# Changing a nanobody against a MerR family transcriptional regulator

Our target is a MerR family transcriptional regulator from Hyphomicrobiales, possibly just one domain of it: MTQSQALLSPSEAARLLGVSSKALRLYEERGFIKPLRDAAGWRHYGPDQIARLRQVVAFRGLGLSLKQIAGVLNGASEGL

Here is our starting nanobody, numbered straight along its chain: EVQLQESGGGLVQAGGSLRLSCAASGRTSSFDRMGWFRQAPGKEREFVAEILLSDGYAYYADSVKGRFTISRDNAKNTVYLQMNSLKPEDTAVYYCAAEDEYDPSLQYWGQGTQVTVSS

Predicted complex (target, then binder):
């Protein structure tokens, strides 16, 4: 079992999530995720980042604003 | 078959400028991004800058923001690193790198070019 499929480049993440690279940059800039550096030093997204981004994309598809999504996800994080 | 060739390194006084170039050849159509990394003697290689080939958006390490600019030539598979306000701490071998769009484990690296900044 390899970890390479769990670590995605920005382009891979955009394709997986069905969004533009610009949308991913917006979500990153708004603080929904913080990307990681892979072993070579490249910016990438790990499983936790991808899971968070899937939630953001799903809520956007339901019509929620980014402000509303931040409220939901911050509350979920605190309820662990 | 993919080859990355850096050029433009050299000796420069602190406060000076250099422009590095990286020419890519071979099967380059699948590149997702290109970038610059550097390694000083006895230190781990560190990220300097990257540029996304899809739209030209650039990212920088905090230590070089405002001083370095990565750019690319739309007509060629060439990226540049404009380095201004150079400091002795910028002394390193600078490597050009590229990552494949579909398989990020396919990473290509140049041989490096030495940049030496004298105080």
């Amino acid at each position: 079992m390899t970890q390479s499929q769990a670590l995605l480049s920005p382009s891979e993440a955009a394709r997986l999530l069905g969004v533009s690279s610009k949308a991913l940059r917006l979500y990153e800039e708004r603080g929904f995720i913080k990307p990681l550096r892979d072993a070579a030093g490249w910016r990438h997204y790990g499983p936790d980042q991808i899971a968070r981004l899937r939630q953001v994309v799903a809520f956007r598809g339901l019509g929620l604003s980014l402000k509303q999504i931040a409220g939901v996800l911050n509350g979920a994080s605190e309820g662990l | 078959e993919v080859q990355l060739q850096e050029s433009g390194g050299g000796l420069v006084q602190a406060g000076g400028s250099l422009r590095l170039s990286c020419a890519a050849s071979g099967r380059t159509s699948s590149f997702d991004r290109m970038g610059w990394f550097r390694q000083a003697p006895g230190k781990e290689r560190e990220f300097v800058a990257e540029i996304l080939l899809s739209d030209g958006y650039a990212y920088y390490a905090d230590s070089v923001k405002g001083r370095f600019t990565i750019s690319r030539d739309n007509a060629k598979n060439t990226v540049y690193l404009q380095m201004n306000s150079l400091k002795p701490e910028d002394t390193a071998v600078y490597y050009c790198a590229a990552e494949d769009e579909y398989d990020p484990s396919l990473q290509y690296w140049g041989q490096g070019t030495q940049v030496t900044v004298s105080s």

Every structure and every shift in binding we discuss comes from computation, not experiment.

## 1. Positions 33, 34 and 35

We begin in CDR1, with serine in place of Arg33, phenylalanine in place of Met34 and aspartate in place of Gly35. Arg33 rests against the target's Trp42 and hydrogen-bonds to its Arg43 backbone; the other two only graze Trp42.

This round is computed to be unfavorable, so we keep the starting design. No reliable binding pose emerges. Losing the long arginine may matter, but we cannot separate the changes.

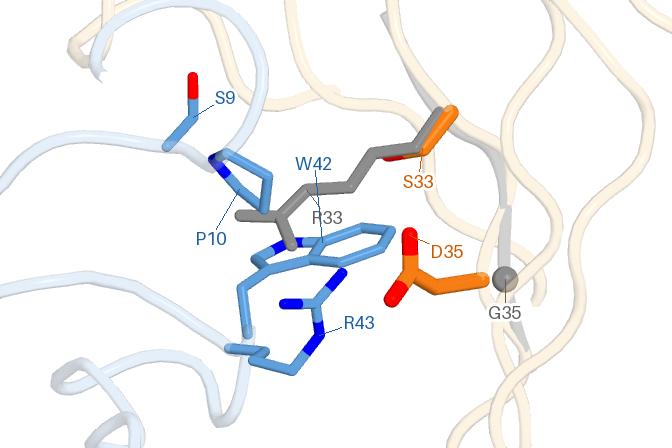
Ser33 and Asp35 are overlaid on the earlier pose near the target's Trp42 and Arg43, with old side chains gray, new ones orange and target residues blue. Throughout, dashed lines are the polar contacts of just the one model drawn; the text goes by what most predictions agree on, which may be fewer bonds.

## 2. Positions 54, 57 and 59

In CDR2, we try threonine in place of Ser54, valine in place of Tyr57 and tryptophan in place of Tyr59. Ser54 has no lasting contact. Tyr57 touches the target's Arg25 and Glu29, while Tyr59 lies against its Arg43 and hydrogen-bonds to it.

The combination is computed to be strongly favorable and becomes the best design so far. Val57 nestles against the target's Ser21, Lys22 and Arg25. Trp59 spans its Pro10, Arg25 and Arg43 and hydrogen-bonds to Glu28. The binder's Asp55 trades a salt bridge to Arg25 for a hydrogen bond to Ser21. A compact side chain beside a broad ring probably fits these helices better.

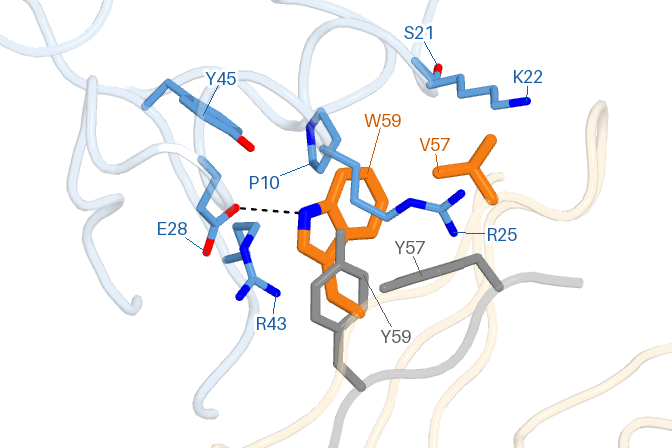
Trp59 and Val57 appear with the target's Pro10, Ser21, Lys22, Arg25, Glu28 and Arg43.

## 3. Positions 33, 59 and 107

Now take serine in place of Arg33, arginine in place of Trp59 and lysine in place of Gln107. Arg33 and Trp59 both touch the target's Arg43, and Gln107 brushes its Trp42.

Against the best design so far, this is computed to be strongly unfavorable. We get no dependable pose, perhaps partly because Arg59 brings positive charge between the target's Arg25 and Arg43.

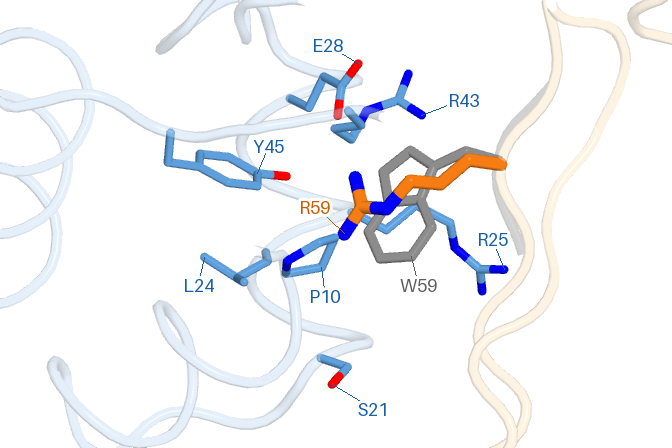
Arg59 is overlaid on the earlier pose among the target's Pro10, Arg25, Glu28 and Arg43.

## 4. Positions 58, 99 and 100

Next come serine in place of Ala58 and, in CDR3, methionine in place of Glu99 and arginine in place of Asp100. Ala58's backbone hydrogen-bonds to the target's Arg25. Glu99 touches the target's Trp42 near the negatively charged Asp38, and Asp100 has no steady partner.

These changes are computed to be favorable, and we carry all three forward. Ser58 keeps the backbone bond, Arg100 stays free, and Met99 lies against Trp42. Removing the repulsion with Asp38 is a plausible reason, though untested alone.

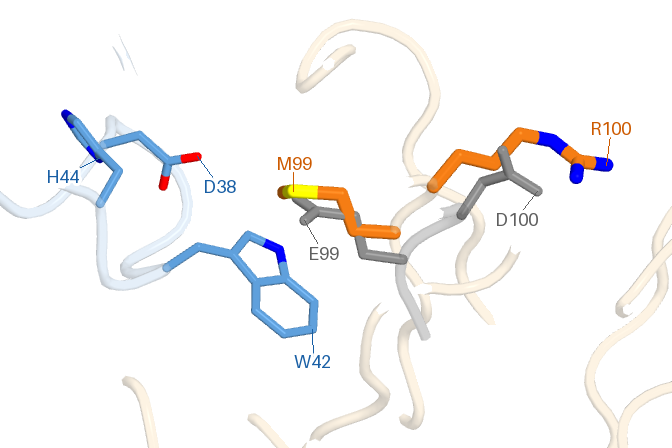
Met99 and Arg100 are shown with the target's Asp38, Trp42 and His44.

## 5. Positions 50, 52 and 55

Consider isoleucine in place of Glu50, glycine in place of Leu52 and threonine in place of Asp55. Glu50 touches the target's Trp42 and forms a salt bridge with its Arg43. Leu52 meets the target's Pro10, and Asp55 its Ser21.

We drop this set, which is computed to be strongly unfavorable. The model cannot place it confidently, possibly because charge pairing and nonpolar packing disappear together.

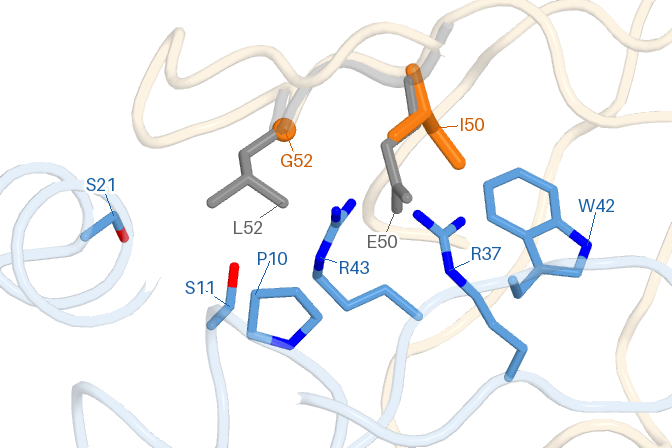
Ile50 and Gly52 are overlaid on the earlier pose near the target's Pro10, Trp42 and Arg43.

## 6. Positions 55, 57 and 58

Here we have threonine in place of Asp55, alanine in place of Val57 and tyrosine in place of Ser58. Together, the old residues cover the target's Ser21, Lys22 and Arg25.

The result is computed to be strongly unfavorable, with no convincing pose. Alanine may be too small to preserve valine's packing, although either neighbor could be responsible.

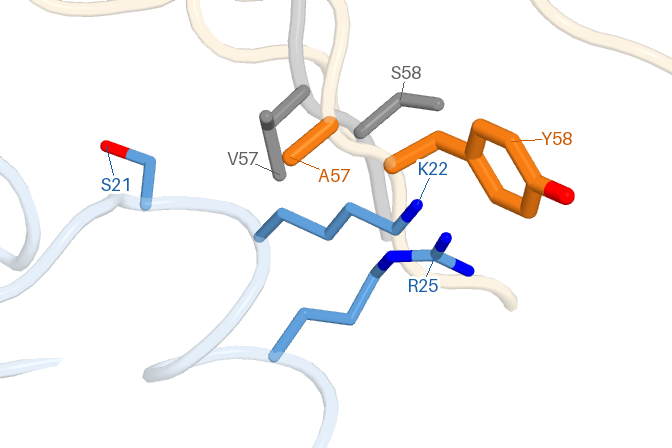
Ala57 and Tyr58 appear beside the target's Ser21, Lys22 and Arg25.

## 7. Positions 32, 35 and 50

We put glutamate in place of Asp32, arginine in place of Gly35 and asparagine in place of Glu50. Asp32 hydrogen-bonds to the target's Ser9 and Ser11, Gly35 skims its Trp42, and Glu50 pairs with its Arg43.

This too is computed to be strongly unfavorable, and the pose is unresolved. Asparagine cannot form the salt bridge, and Arg35 may crowd Trp42.

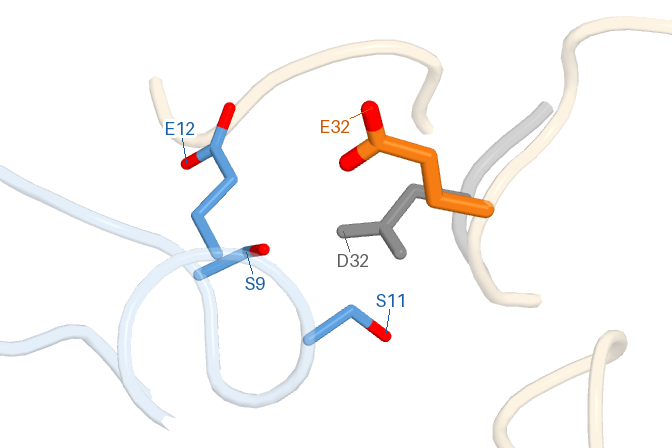
Glu32 is overlaid on the earlier pose beside the target's Ser9, Ser11 and Glu12.

## 8. Positions 34, 57 and 102

This round brings phenylalanine in place of Met34, isoleucine in place of Val57 and tryptophan in place of Tyr102. Met34 hardly reaches the target's Trp42, Val57 sits on its Ser21, Lys22 and Arg25, and Tyr102 touches its Leu8 and Glu12.

Though chemically modest, the changes are computed to be strongly unfavorable. Phe34 and Ile57 keep the old contacts, but Trp102 has no steady partner and the binder's Asp32 loses its serine hydrogen bonds. The larger ring may unsettle this edge of the interface.

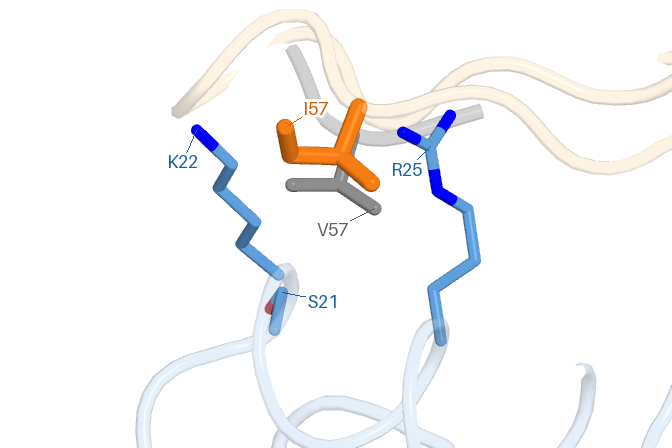
Ile57 is shown with the target's Ser21, Lys22 and Arg25.

## 9. Positions 32, 35 and 101

What about serine in place of both Asp32 and Gly35, with lysine in place of Glu101? Asp32 bonds to the target's Ser9 and Ser11, and Gly35 grazes its Trp42. Glu101 lies against the target's Glu12 and forms a salt bridge with its Arg15.

The trio is computed to be strongly unfavorable. Ser35 gains packing against Trp42, but Ser32 and Lys101 scarcely reach the target. The lost hydrogen bonds and salt bridge probably outweigh that gain.

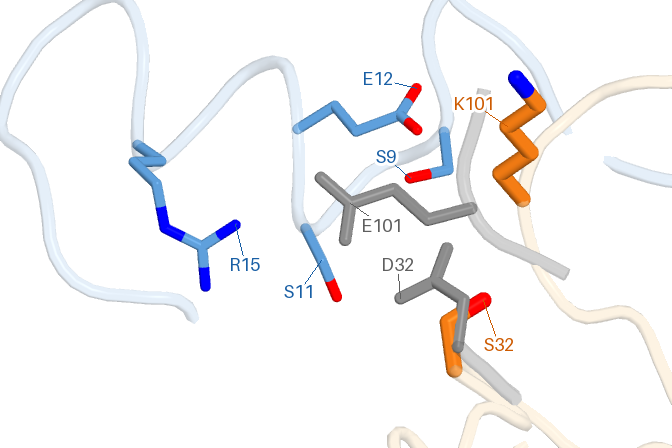
Ser32 and Lys101 appear with the target's Ser9, Ser11, Glu12 and Arg15.

## 10. Positions 33 and 102

We try asparagine in place of Arg33 and phenylalanine in place of Tyr102. Arg33 by now stretches across the target's Ser9, Pro10 and Trp42 and bonds to its Arg43 backbone. Tyr102 touches the target's Leu8 and Glu12.

This pair is computed to be unfavorable. Asn33 retains only Trp42, while Phe102 holds Glu12 but leaves Leu8. Arginine's reach seems useful here.

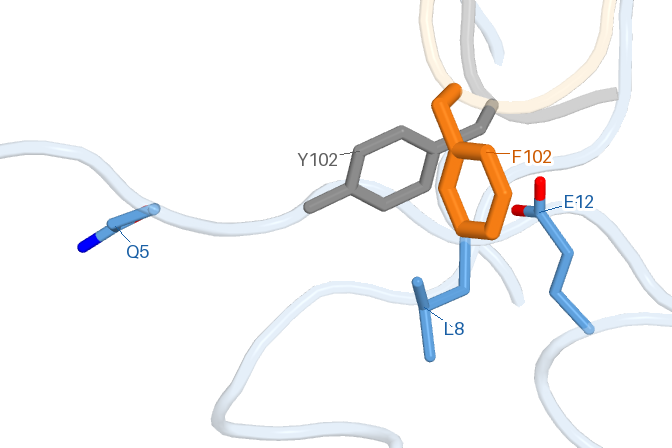
Phe102 is shown with the target's Gln5, Leu8 and Glu12.

## 11. Positions 32, 59 and 97

Next we put tyrosine in place of Asp32, glutamine in place of Trp59 and methionine in place of Ala97. Asp32 engages the target's Ser9 and Ser11, Trp59 its Pro10, Arg25, Glu28 and Arg43, and Ala97 its Trp42.

The effect is computed to be strongly unfavorable. With no trustworthy pose, we can only suspect crowding at 32 or 97 and lost packing at 59.

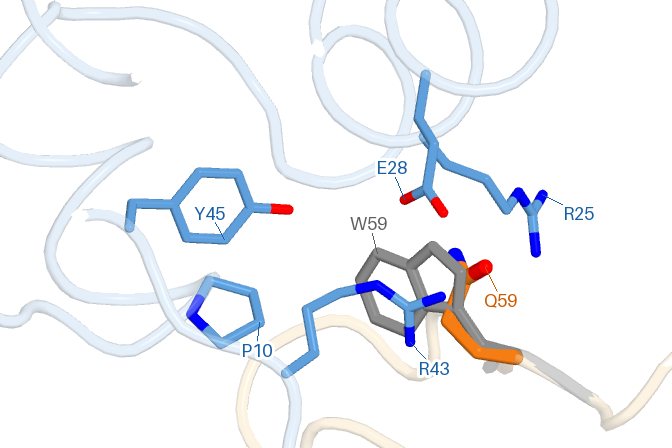
Gln59 is overlaid on the earlier pose among the target's Pro10, Arg25, Glu28 and Arg43.

## 12. Positions 54 and 59

Glutamine in place of Trp59 returns, now with histidine in place of Thr54. Trp59 bridges the target's Pro10, Arg25, Glu28 and Arg43, whereas Thr54 just brushes its Ser11.

We set this variant aside, as it is computed to be unfavorable. His54 finds no steady partner. Gln59 hydrogen-bonds to Glu28 and Arg43 but gives up Pro10 and Arg25, suggesting that polar bonds cannot replace the ring's broad surface.

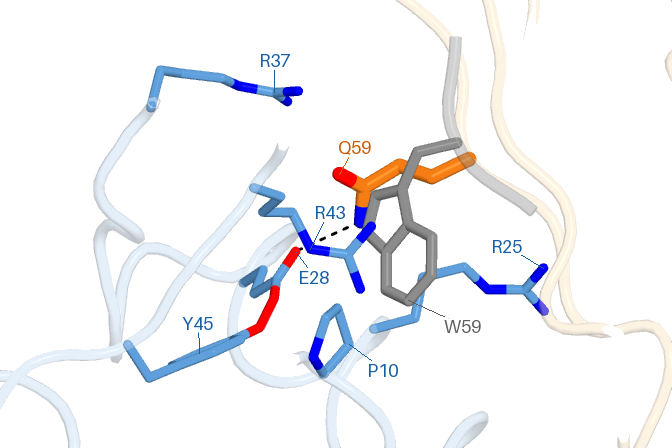
Gln59 appears with the target's Pro10, Arg25, Glu28 and Arg43.

## 13. Positions 33, 101 and 102

Take glycine in place of Arg33, valine in place of Glu101 and leucine in place of Tyr102. Arg33 reaches from the target's Ser9 and Pro10 to its Trp42 and Arg43. Glu101 pairs with the target's Arg15, and Tyr102 meets its Leu8 and Glu12.

Together they are computed to be unfavorable. Val101 touches Glu12 but forms no salt bridge, and Gly33 and Leu102 make only glancing contact. The smaller side chains probably leave too much uncovered.

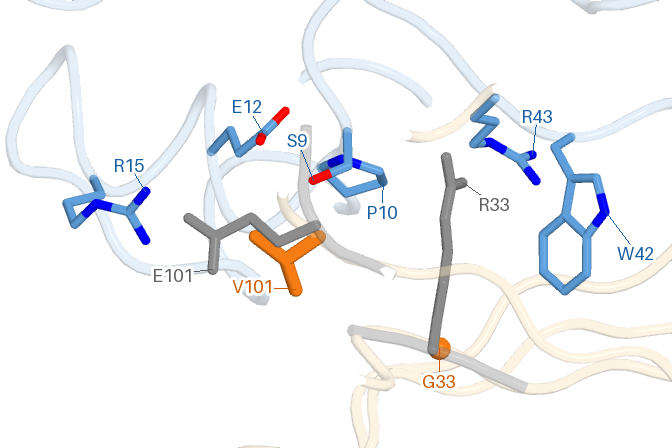
Gly33 and Val101 are shown with the target's Pro10, Glu12, Arg15, Trp42 and Arg43.

## 14. Positions 57 and 103

We restore tyrosine in place of Val57 and add asparagine in place of Asp103. Val57 contacts the target's Ser21, Lys22 and Arg25; Asp103 has no lasting contact.

This round is computed to be strongly unfavorable. Asn103 stays free, Tyr57 misses Arg25, and the binder's Leu52 and Trp59 both lose the target's Pro10. The bulkier residue may push CDR2 out of position.

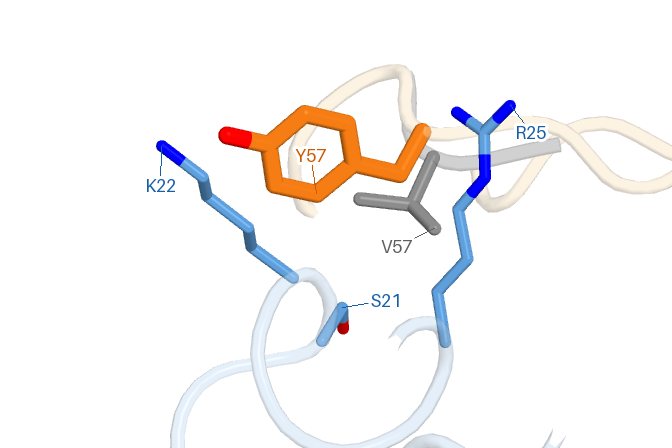
Tyr57 appears beside the target's Ser21, Lys22 and Arg25.

## 15. Positions 50, 57 and 97

Now we have glutamine in place of Glu50, arginine in place of Val57 and tyrosine in place of Ala97. Glu50 pairs with the target's Arg43, Val57 lies by its Lys22 and Arg25, and Ala97 touches its Trp42.

These changes are computed to be strongly unfavorable, and no clear pose forms. A lost salt bridge, repulsion at 57 and crowding at 97 could each contribute.

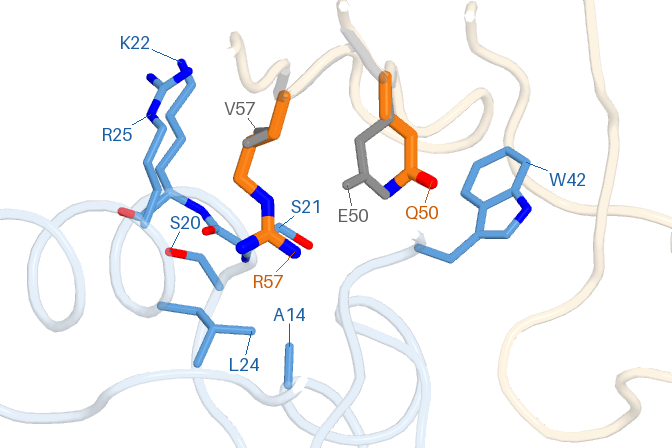
Gln50 and Arg57 are overlaid on the earlier pose with the target's Ser21, Lys22, Arg25 and Trp42.

## 16. Positions 31 and 106

We try leucine in place of Phe31 in CDR1 and isoleucine in place of Leu106 in CDR3. Neither old residue steadily touches the target.

The pair is computed to be favorable, and we keep both. The new residues also stay off the target, so their contacts do not explain the gain. Elsewhere, the binder's Tyr102 gains a hydrogen bond to the target's Arg15, and its Glu101 no longer presses against the like-charged Glu12, perhaps through a shift in the loops.

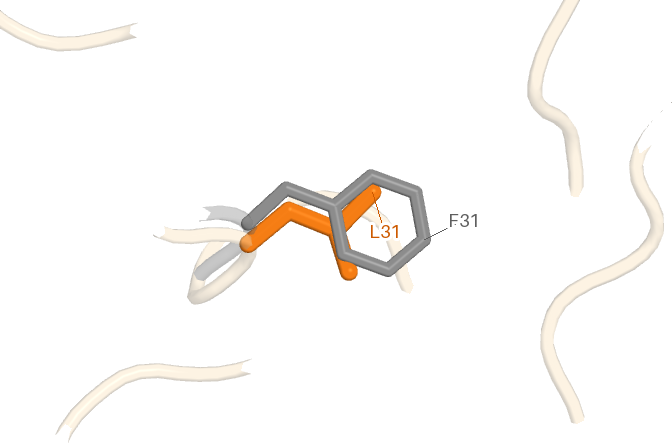
Leu31 is shown with no target residue close enough to be drawn.

## What this target wants

Our best design combines rounds 2, 4 and 16, and is computed to be strongly favorable relative to the start: EVQLQESGGGLVQAGGSLRLSCAASGRTSSLDRMGWFRQAPGKEREFVAEILLTDGVSWYADSVKGRFTISRDNAKNTVYLQMNSLKPEDTAVYYCAAMREYDPSIQYWGQGTQVTVSS

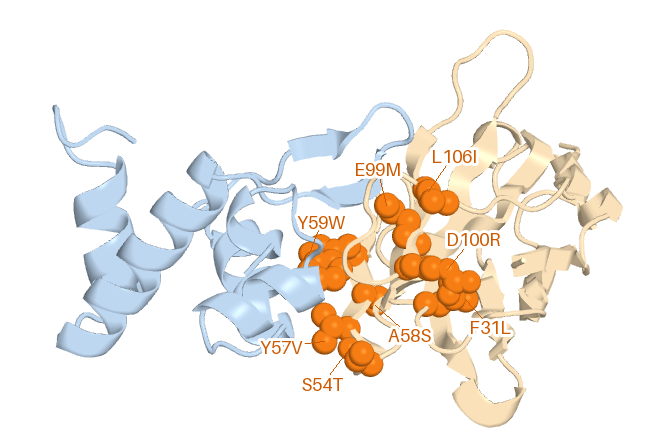
The whole final complex has the target in pale blue, the binder in pale orange and side chains that differ from the start as orange spheres.

Most changes came in groups, so the lessons for single positions are inferences. The predictions favor a broad aromatic ring at binder position 59, spanning the target's Pro10, Arg25 and Arg43, beside a compact valine at 57. Around the target's Trp42, they favor a long arginine at 33, a small residue at 97 and an uncharged methionine at 99, supported by the framework's Phe37.

They also favor acidic residues at binder positions 50 and 101, paired with the target's Arg43 and Arg15, aspartate at 32 for its Ser9 and Ser11, and tyrosine at 102 by its Glu12 and Arg15. They suggest avoiding positive charge at 57, 59 and 101, extra bulk at 57, 97 and 102, and shorter side chains at 33 and 59.